Interviewer: The target is the endoribonuclease YoeB from Oribacterium sinus: MYELKFTKQASKDYKKALQSNLKDIFEKILDELEQNPYQPPTEKLLGYPIPTFSKRVNIKHRIVYNVDNENNVVKILSMWSHYETI

The starting binder is a nanobody, numbered sequentially along its chain: QVQLQESGGGLVQAGGSLRLSCAASGRIDGIIMMGWYRQAPGKERELVATIFGEGIIYYADSVRGRFTIARDNAKNTVYLQMNSLNPEDTAVYYCNAIALDEEEDEIGRYWGQGTQVTVSS

Predicted starting complex, target first:
């Protein structure tokens, strides 16, 4: 099981998510990340110094996170990222 | 490291009340959110209630009007007053916090060990 950590931006995003109609899907995804951050579907993002991924919440939002397997930590970088291109 | 300790669970008859407490300890620089989740046997863990640092409160629809969350900021303690309990409320109740760990300078999601609430018919 992985511990979840959050950037300051991700903690602000989390508050927004809990106050939205998307709260249940955000919580489900966070629970999945605690169990297995590699569970499909997920997209690996290139150009990061450690393995970094994106999980889609819906057509507008995604959760961006990296994985530290040495410490079993998933760090959430953002949770309210918008797709600017649909 | 942030640590959460729940208390107040037990056996109660339908229509009764219980009050859960959860104290947060450790090297805490700030608590962003505290709340309660529950997990019934064979079910996924679900959000029950959350209180934010600025006092905004959220309740799940299944408990609205019956449960009340409150926070004692001086003691880093959150309470869940559960009234009009029914057998469907039977679950392990977990305290949860999103907090800044002062030693690691990182924000984490932390869980208590859980406390059993059993509502008999």
């Amino acid at each position: 099981m992985y511990e979840l950590k959050f950037t300051k931006q991700a903690s602000k995003d989390y508050k927004k998510a809990l106050q939205s109609n998307l709260k249940d899907i955000f919580e489900k995804i966070l629970d999945e990340l605690e169990q297995n951050p590699y569970q499909p579907p997920t997209e690996k993002l290139l150009g990061y110094p450690i393995p970094t991924f994106s999980k889609r919440v819906n057509i507008k939002h995604r959760i961006v996170y990296n994985v530290d397997n040495e410490n079993n930590v998933v760090k959430i970088l953002s949770m309210w990222s918008h797709y600017e291109t649909i | 490291q942030v640590q959460l300790q729940e208390s107040g669970g037990g056996l109660v008859q339908a229509g009764g009340s219980l009050r859960l407490s959860c104290a947060a300890s450790g090297r805490i620089d700030g608590i962003i959110m505290m709340g309660w989740y529950r997990q019934a046997p064979g079910k996924e863990r679900e959000l029950v209630a959350t209180i934010f640092g600025e006092g905004i409160i959220y309740y799940a629809d299944s408990v609205r009007g019956r449960f009340t969350i409150a926070r004692d900021n001086a003691k880093n303690t959150v309470y869940l007053q559960m009234n009009s309990l029914n057998p469907e409320d039977t679950a392990v109740y977990y305290c949860n916090a999103i907090a800044l760990d002062e030693e690691e300078d990182e924000i984490g999601r932390y869980w208590g060990q859980g406390t059993q609430v059993t509502v008999s018919s």

How does it sit?

Designer: Every structure and binding outcome here is a prediction from modelled complexes, not a measurement. The binder's CDR3 runs along a target strand, with Ile107 and Arg109 making backbone hydrogen bonds to target Phe6 and Leu4. CDR1 and CDR2 meet the helix carrying target Tyr14, Lys15 and Leu18. Binder Arg109 and the framework's Tyr37 and Arg45 face an acidic patch of target Glu27, Asp31 and Glu34.

Interviewer: Take I56D+I107Y. In CDR2, Ile56 grazes target Gln19, while Ile107 packs against target Phe6, Lys8 and Ser11.

Designer: The mutant is a better predicted binder and becomes the parent sequence, the running best on which later swaps are made. Asp56 forms a salt bridge with target Lys15. Tyr107 keeps the backbone bond and lies against target Lys8 and Ser11, though binder Arg109 loses its backbone bond. The new charge pair may help, but the swaps share the credit.

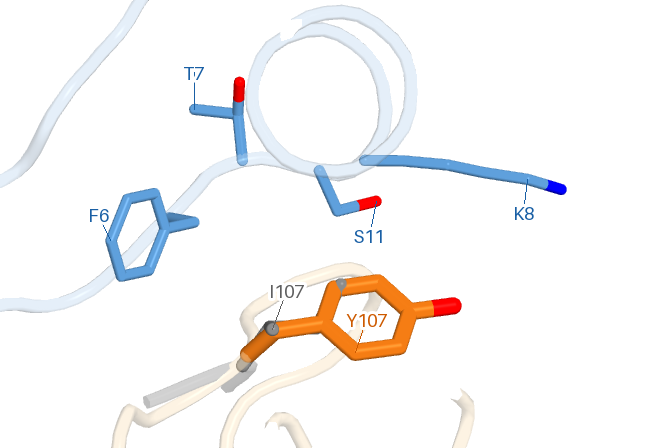
I107Y beside target Phe6, Thr7, Lys8 and Ser11, with the old side chain gray, the new one orange and target residues blue. These views use one predicted model apiece and draw its polar contacts as dashes; only those that persist from model to model count as bonds in the text.

Interviewer: What about F52L+I98L? Phe52 in CDR2 rests on target Lys15 and Leu18, and Ile98 in CDR3 on target Tyr14.

Designer: The calculation favors it, and both swaps join the parent sequence. Leu52 retains only target Lys15, but Leu98 reaches target Phe6 as well as Tyr14, and binder Tyr58 moves onto target Leu18 and Gln19. The hydrophobic surfaces may fit together better, though neither swap is isolated.

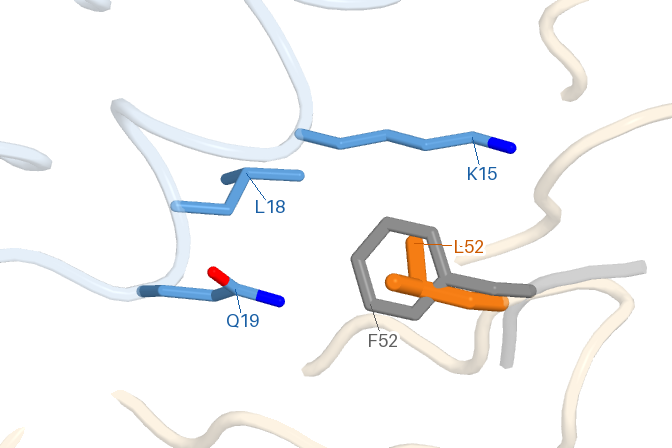
F52L with target Lys15, Leu18 and Gln19.

Interviewer: And R109I? Arg109 touches target Phe6, hydrogen-bonds to Tyr14 and forms salt bridges with Glu27, Asp31 and Glu34.

Designer: That is a large predicted loss. Ile109 holds only target Phe6, and binder Leu98 slips off target Tyr14. Losing the charge pairs probably contributes, and a side chain branched near the backbone may also fit poorly.

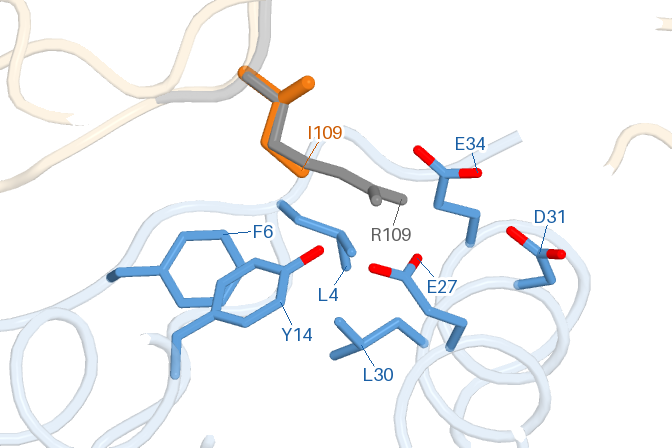
R109I with target Phe6, Tyr14, Glu27, Asp31 and Glu34.

Interviewer: Consider E106D+Y107R in CDR3. Glu106 pairs with target Lys75, and Tyr107 leans on target Lys8 and Ser11.

Designer: It scores far below the parent sequence. Yet Asp106 keeps the salt bridge, and Arg107 keeps its contacts while adding packing on target Phe6 and a hydrogen bond to Ser11. The contacts don't explain the drop, although a positive charge beside target Lys8 could be unwelcome.

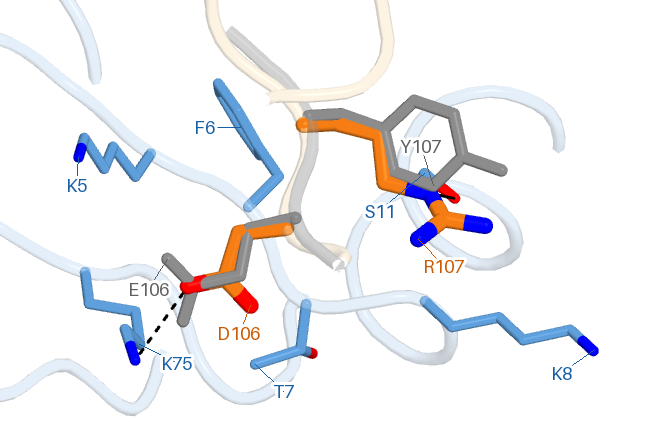
E106D+Y107R with target Lys5, Phe6, Lys8, Ser11 and Lys75.

Interviewer: How does R109S fare, putting serine where arginine spans the target's aromatic rings and acidic patch?

Designer: It comes out far behind in the prediction, with no reliable placement on the target. Serine is presumably too short to supply either the packing or the charge pairing.

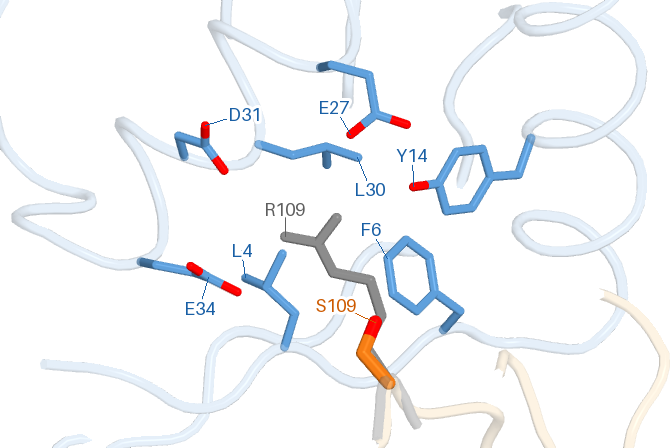
R109S, laid onto the parent's pose, with target Phe6, Tyr14, Glu27, Asp31 and Glu34.

Interviewer: Then L52F+R109E. Leu52 touches target Lys15, and Arg109 has its salt bridges to the acidic patch.

Designer: The calculation strongly disfavors it and finds no convincing binding mode. Glu109 would bring negative charge to a negative surface. That makes it the likelier culprit, since the starting design accommodates Phe52.

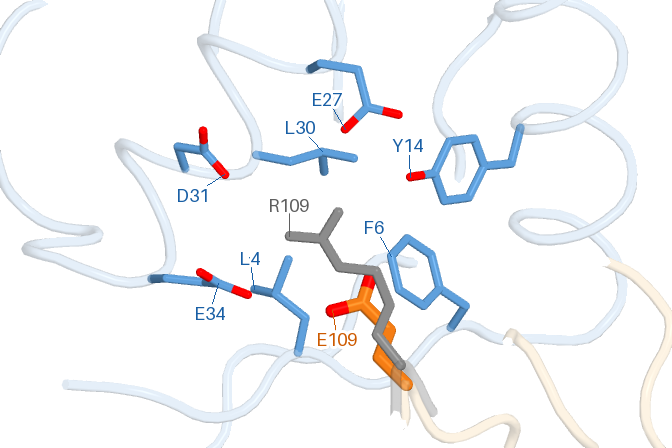
R109E, laid onto the parent's pose, with target Tyr14, Glu27, Asp31 and Glu34.

Interviewer: In CDR1, Ile32 lies against target Lys15. What does I32W do?

Designer: It scores about level, so the parent sequence stays. Trp32 contacts target Ser11 instead. Binder Asp56 regains its salt bridge to target Lys15, while binder Met33 leaves target Leu18. The added bulk seems merely to trade contacts.

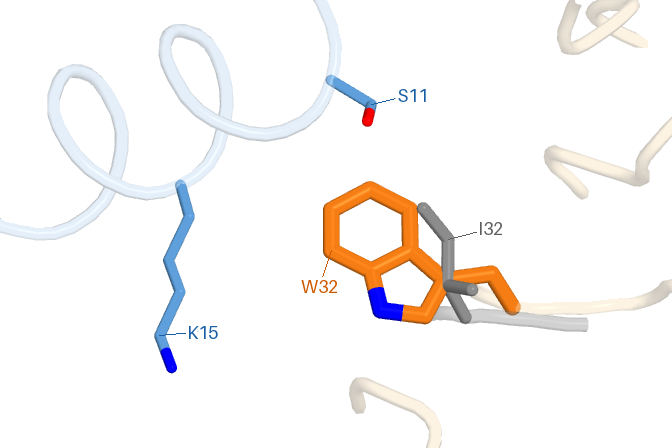
I32W with target Ser11 and Lys15.

Interviewer: What of Y58H+Y107K? Tyr58 in CDR2 covers target Leu18 and hydrogen-bonds to Gln19, and Tyr107 sits on target Lys8 and Ser11.

Designer: This is a much poorer predicted binder, and the pose shifts. His58 has no lasting contact, Lys107 keeps only its backbone bond, and binder Glu54 loses its salt bridge to target Lys15. Lost packing at both sites is a plausible cause, perhaps compounded by positive charge near target Lys8.

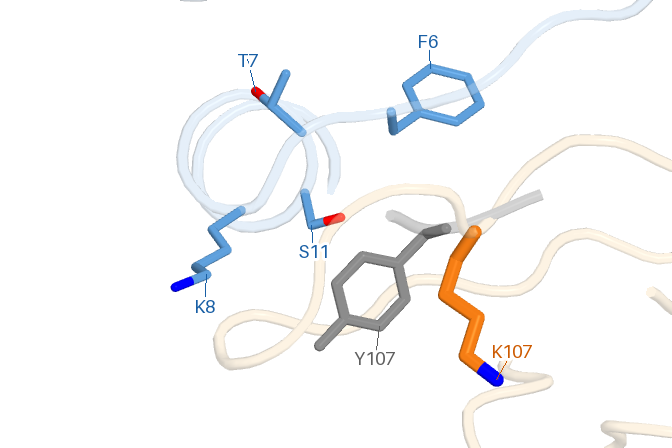
Y107K with target Phe6, Thr7, Lys8 and Ser11.

Interviewer: L52I changes only the branching of the residue on target Lys15. Does that matter?

Designer: It scores below the parent sequence. Ile52 adds contact with target Leu18, but binder Tyr58 loses that same residue, and binder Glu54 parts from target Lys15. The altered shape may unsettle its CDR2 neighbors.

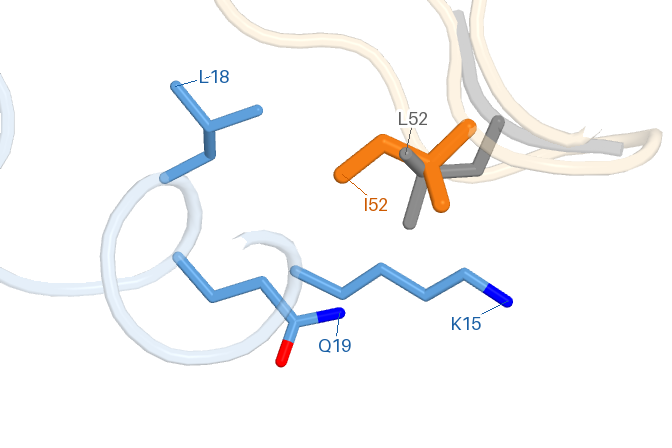
L52I with target Lys15, Leu18 and Gln19.

Interviewer: And R109M, replacing the arginine that reaches target Phe6, Tyr14 and the acidic patch?

Designer: A predicted loss, though milder than with isoleucine or serine. Met109 packs against target Phe6 and Tyr14 but makes no salt bridges, and binder Leu98 loses target Tyr14. A long, flexible chain probably replaces arginine's nonpolar stem without replacing its charged tip.

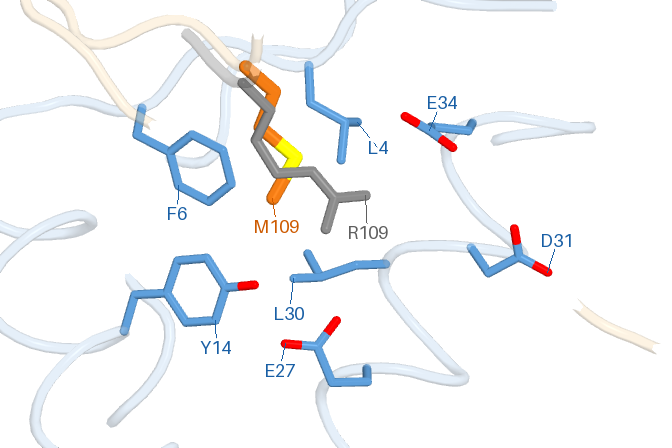
R109M with target Phe6, Tyr14, Glu27, Asp31 and Glu34.

Interviewer: Take M33E+R109S. Met33 in CDR1 rests on target Leu18, and Arg109 pairs with the acidic patch.

Designer: The mutant falls far behind in the prediction and has no dependable pose. R109S does that alone, so this says little about Glu33, even if a charge against leucine looks unpromising.

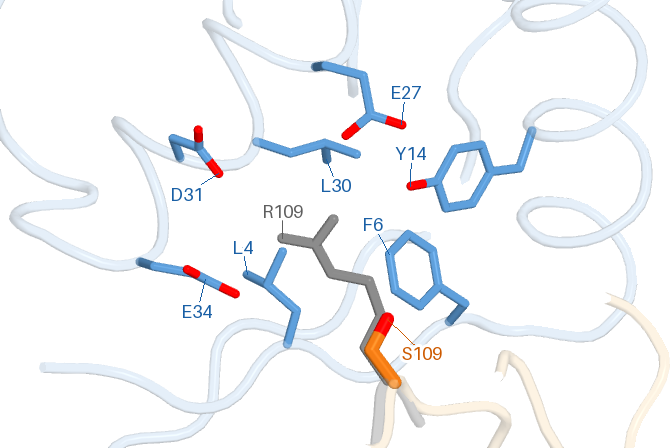
R109S, laid onto the parent's pose, with target Phe6, Tyr14 and the acidic Glu27, Asp31 and Glu34.

Interviewer: How about I32T+L98P? Ile32 touches target Lys15, and Leu98 nestles against target Phe6 and Tyr14.

Designer: It is heavily disfavored by the calculation, and its placement is uncertain. Proline could distort the base of CDR3 while removing leucine's packing, but threonine's part can't be separated.

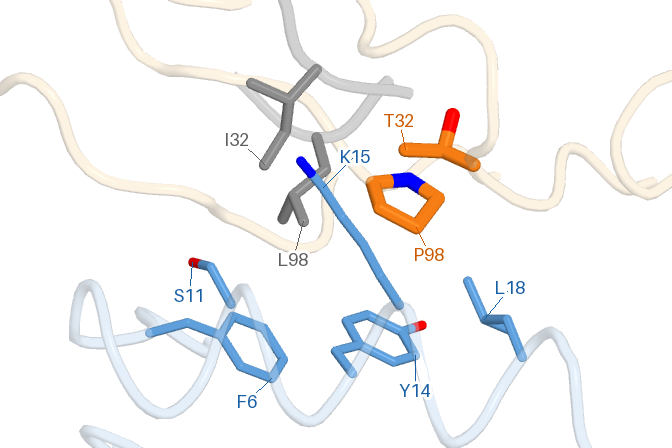
I32T+L98P with target Phe6, Ser11, Tyr14, Lys15 and Leu18.

Interviewer: In CDR2, Thr50 contacts target Leu18 and Leu52 contacts target Lys15. What happens with T50D+L52M?

Designer: It is a poorer predicted binder. Met52 spreads over target Lys15, Leu18 and Gln19. Asp50 forms a salt bridge with target Lys23 but also sits near target Glu27, and binder Tyr58 loses target Leu18. Repulsion from that glutamate may outweigh the new pairing.

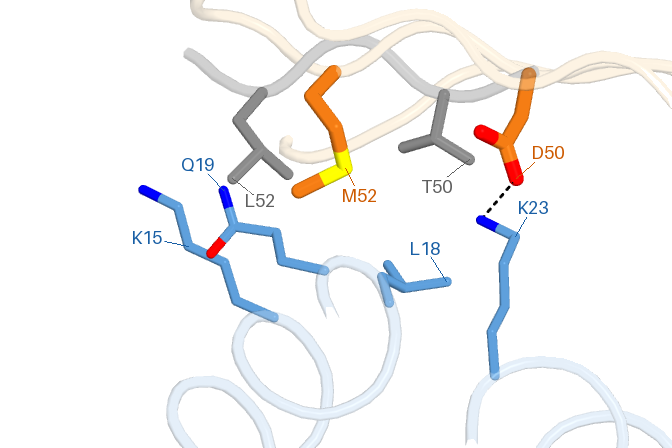
T50D+L52M with target Lys15, Leu18, Gln19 and Lys23.

Interviewer: What about Y58V? Tyr58 packs against target Leu18 and Gln19 and hydrogen-bonds to the latter.

Designer: That is a predicted gain, and Val58 enters the parent sequence. It touches target Leu18, Gln19 and Lys23. Binder Leu52 now reaches target Gln19, and binder Asp56 takes over the hydrogen bond to it. A compact hydrophobic side chain seems to let CDR2 settle against the helix.

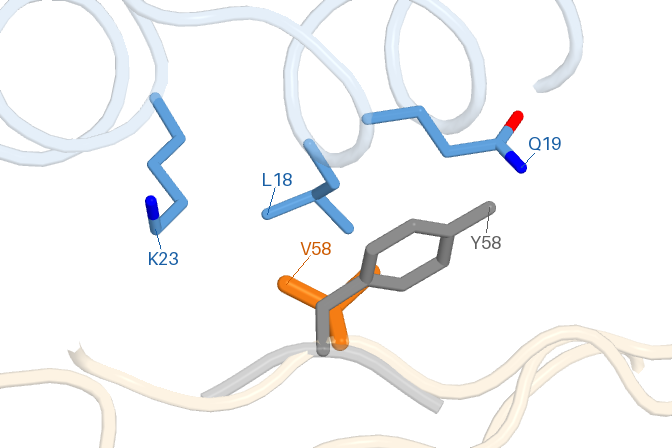
Y58V with target Leu18, Gln19 and Lys23.

Interviewer: Consider D29F+R109L. Asp29 in CDR1 has no regular target contact, while Arg109 engages target Phe6, Tyr14 and the acidic patch.

Designer: The prediction is essentially unchanged, and the parent sequence stays. Phe29 makes no lasting contact, and Leu109 touches only target Phe6. The contacts don't explain why losing the salt bridges costs so little here. Leucine may fit better than isoleucine, or Phe29 or the newer Val58 may compensate, so the charge isn't indispensable in every setting.

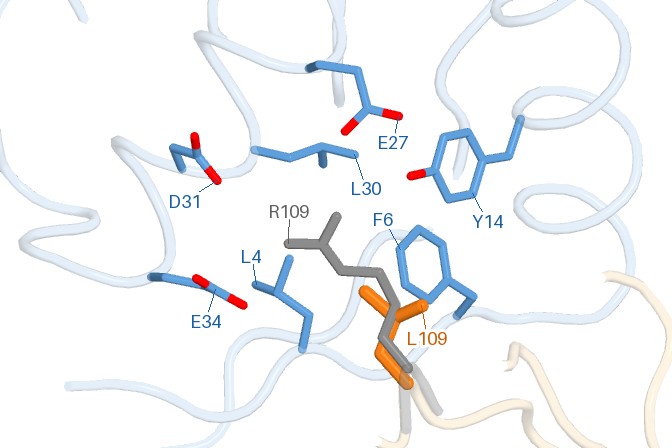
R109L with target Phe6, Tyr14, Glu27, Asp31 and Glu34.

Interviewer: And E102T+Y107F? Glu102 in CDR3 makes no persistent contact, and Tyr107 lies on target Lys8 and Ser11.

Designer: It scores about the same, so neither swap is kept. Thr102 also stays clear, and Phe107 reproduces tyrosine's contacts, including the backbone bond. That suggests the ring matters more than its hydroxyl.

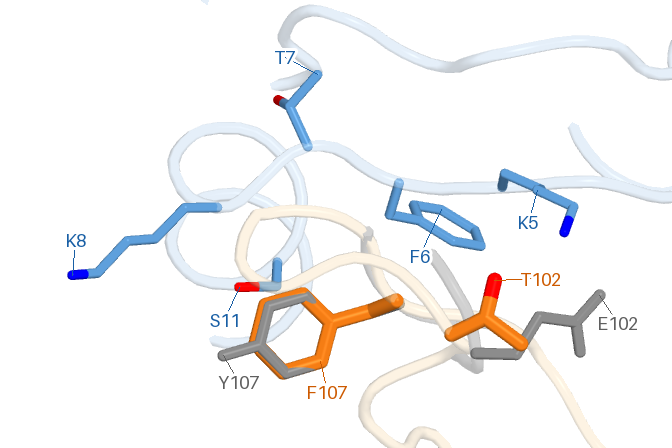
E102T+Y107F with target Lys5, Phe6, Lys8 and Ser11.

Interviewer: What of V58A+Y107I? Val58 meets target Leu18, Gln19 and Lys23, and Tyr107 meets target Lys8 and Ser11.

Designer: The mutant comes out behind in the prediction. Ala58 only brushes target Leu18 and Gln19, and binder Asp56 loses its hydrogen bond. Ile107 keeps the backbone bond but packs on target Phe6 in place of Lys8 and Ser11. Both smaller side chains give up packing, so either could be responsible.

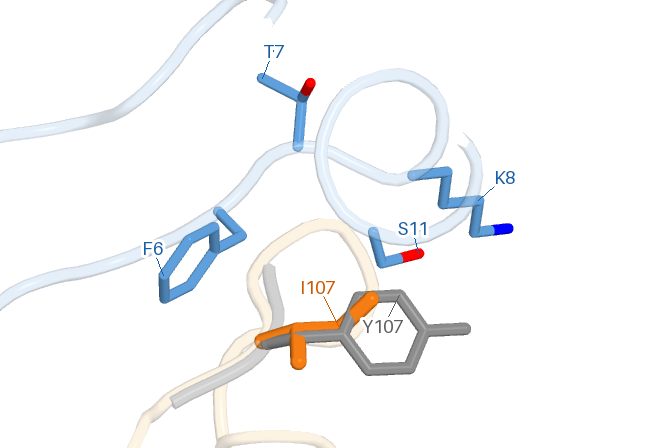
Y107I with target Phe6, Thr7, Lys8 and Ser11.

Interviewer: Take I32E+R109W. Ile32 rests against target Lys15, and Arg109 links the target's aromatic rings and acidic patch.

Designer: It scores below the parent sequence. Glu32 forms a salt bridge with target Lys15, and Trp109 packs broadly over target Leu4, Phe6, Tyr14, Leu30 and Glu34. However, arginine's salt bridges disappear and binder Leu98 loses target Tyr14. The new contacts apparently don't repay the losses, though the swaps aren't separated.

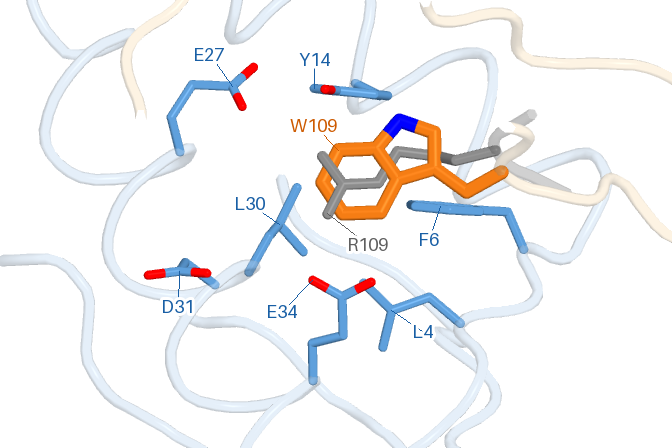
R109W with target Leu4, Phe6, Tyr14, Leu30 and Glu34.

Interviewer: Which design is best overall?

Designer: The one carrying F52L+I56D+Y58V+I98L+I107Y. It is a far better predicted binder than the start, with a confidently modelled interface: QVQLQESGGGLVQAGGSLRLSCAASGRIDGIIMMGWYRQAPGKERELVATILGEGDIVYADSVRGRFTIARDNAKNTVYLQMNSLNPEDTAVYYCNALALDEEEDEYGRYWGQGTQVTVSS

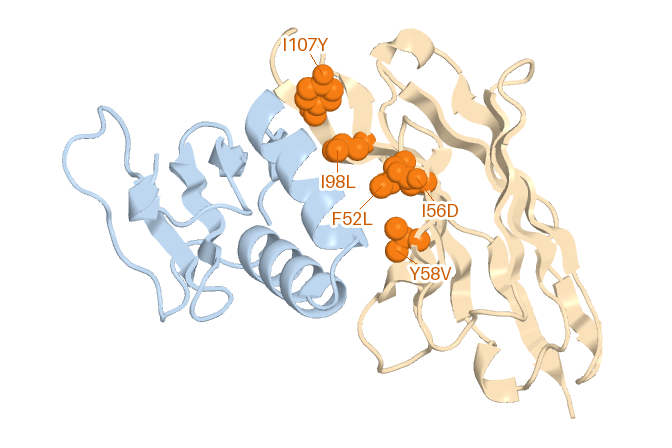
The whole final complex, with the target pale blue, the binder pale orange and side chains that differ from the start as orange spheres.

Interviewer: So what does this target want from a binder?

Designer: The predictions favor arginine at binder position 109, its stem against target Phe6 and Tyr14 and its charge toward Glu27, Asp31 and Glu34, supported by the binder's Tyr37 and Arg45. Only leucine, alongside another swap, matches it. They favor leucine at binder position 98 against the same rings, and an aromatic residue at 107, lying on target Lys8 and Ser11 with its backbone bonded to Phe6.

Along the helix bearing target Lys15, Leu18 and Gln19, they favor moderately sized hydrophobic side chains, the binder's Leu52 and Val58, with Asp56 as a polar partner. Binder Asp101 and Glu106 complement target Lys5 and Lys75.

The calculation disfavors serine, isoleucine or methionine at binder position 109, and isoleucine at 52. With less certainty, since these come in pairs, it argues against negative charge at 109 or 50, positive charge at 107, proline at 98, and histidine or alanine at 58. An extra contact or salt bridge is no guarantee of a predicted gain, especially when neighboring residues lose theirs.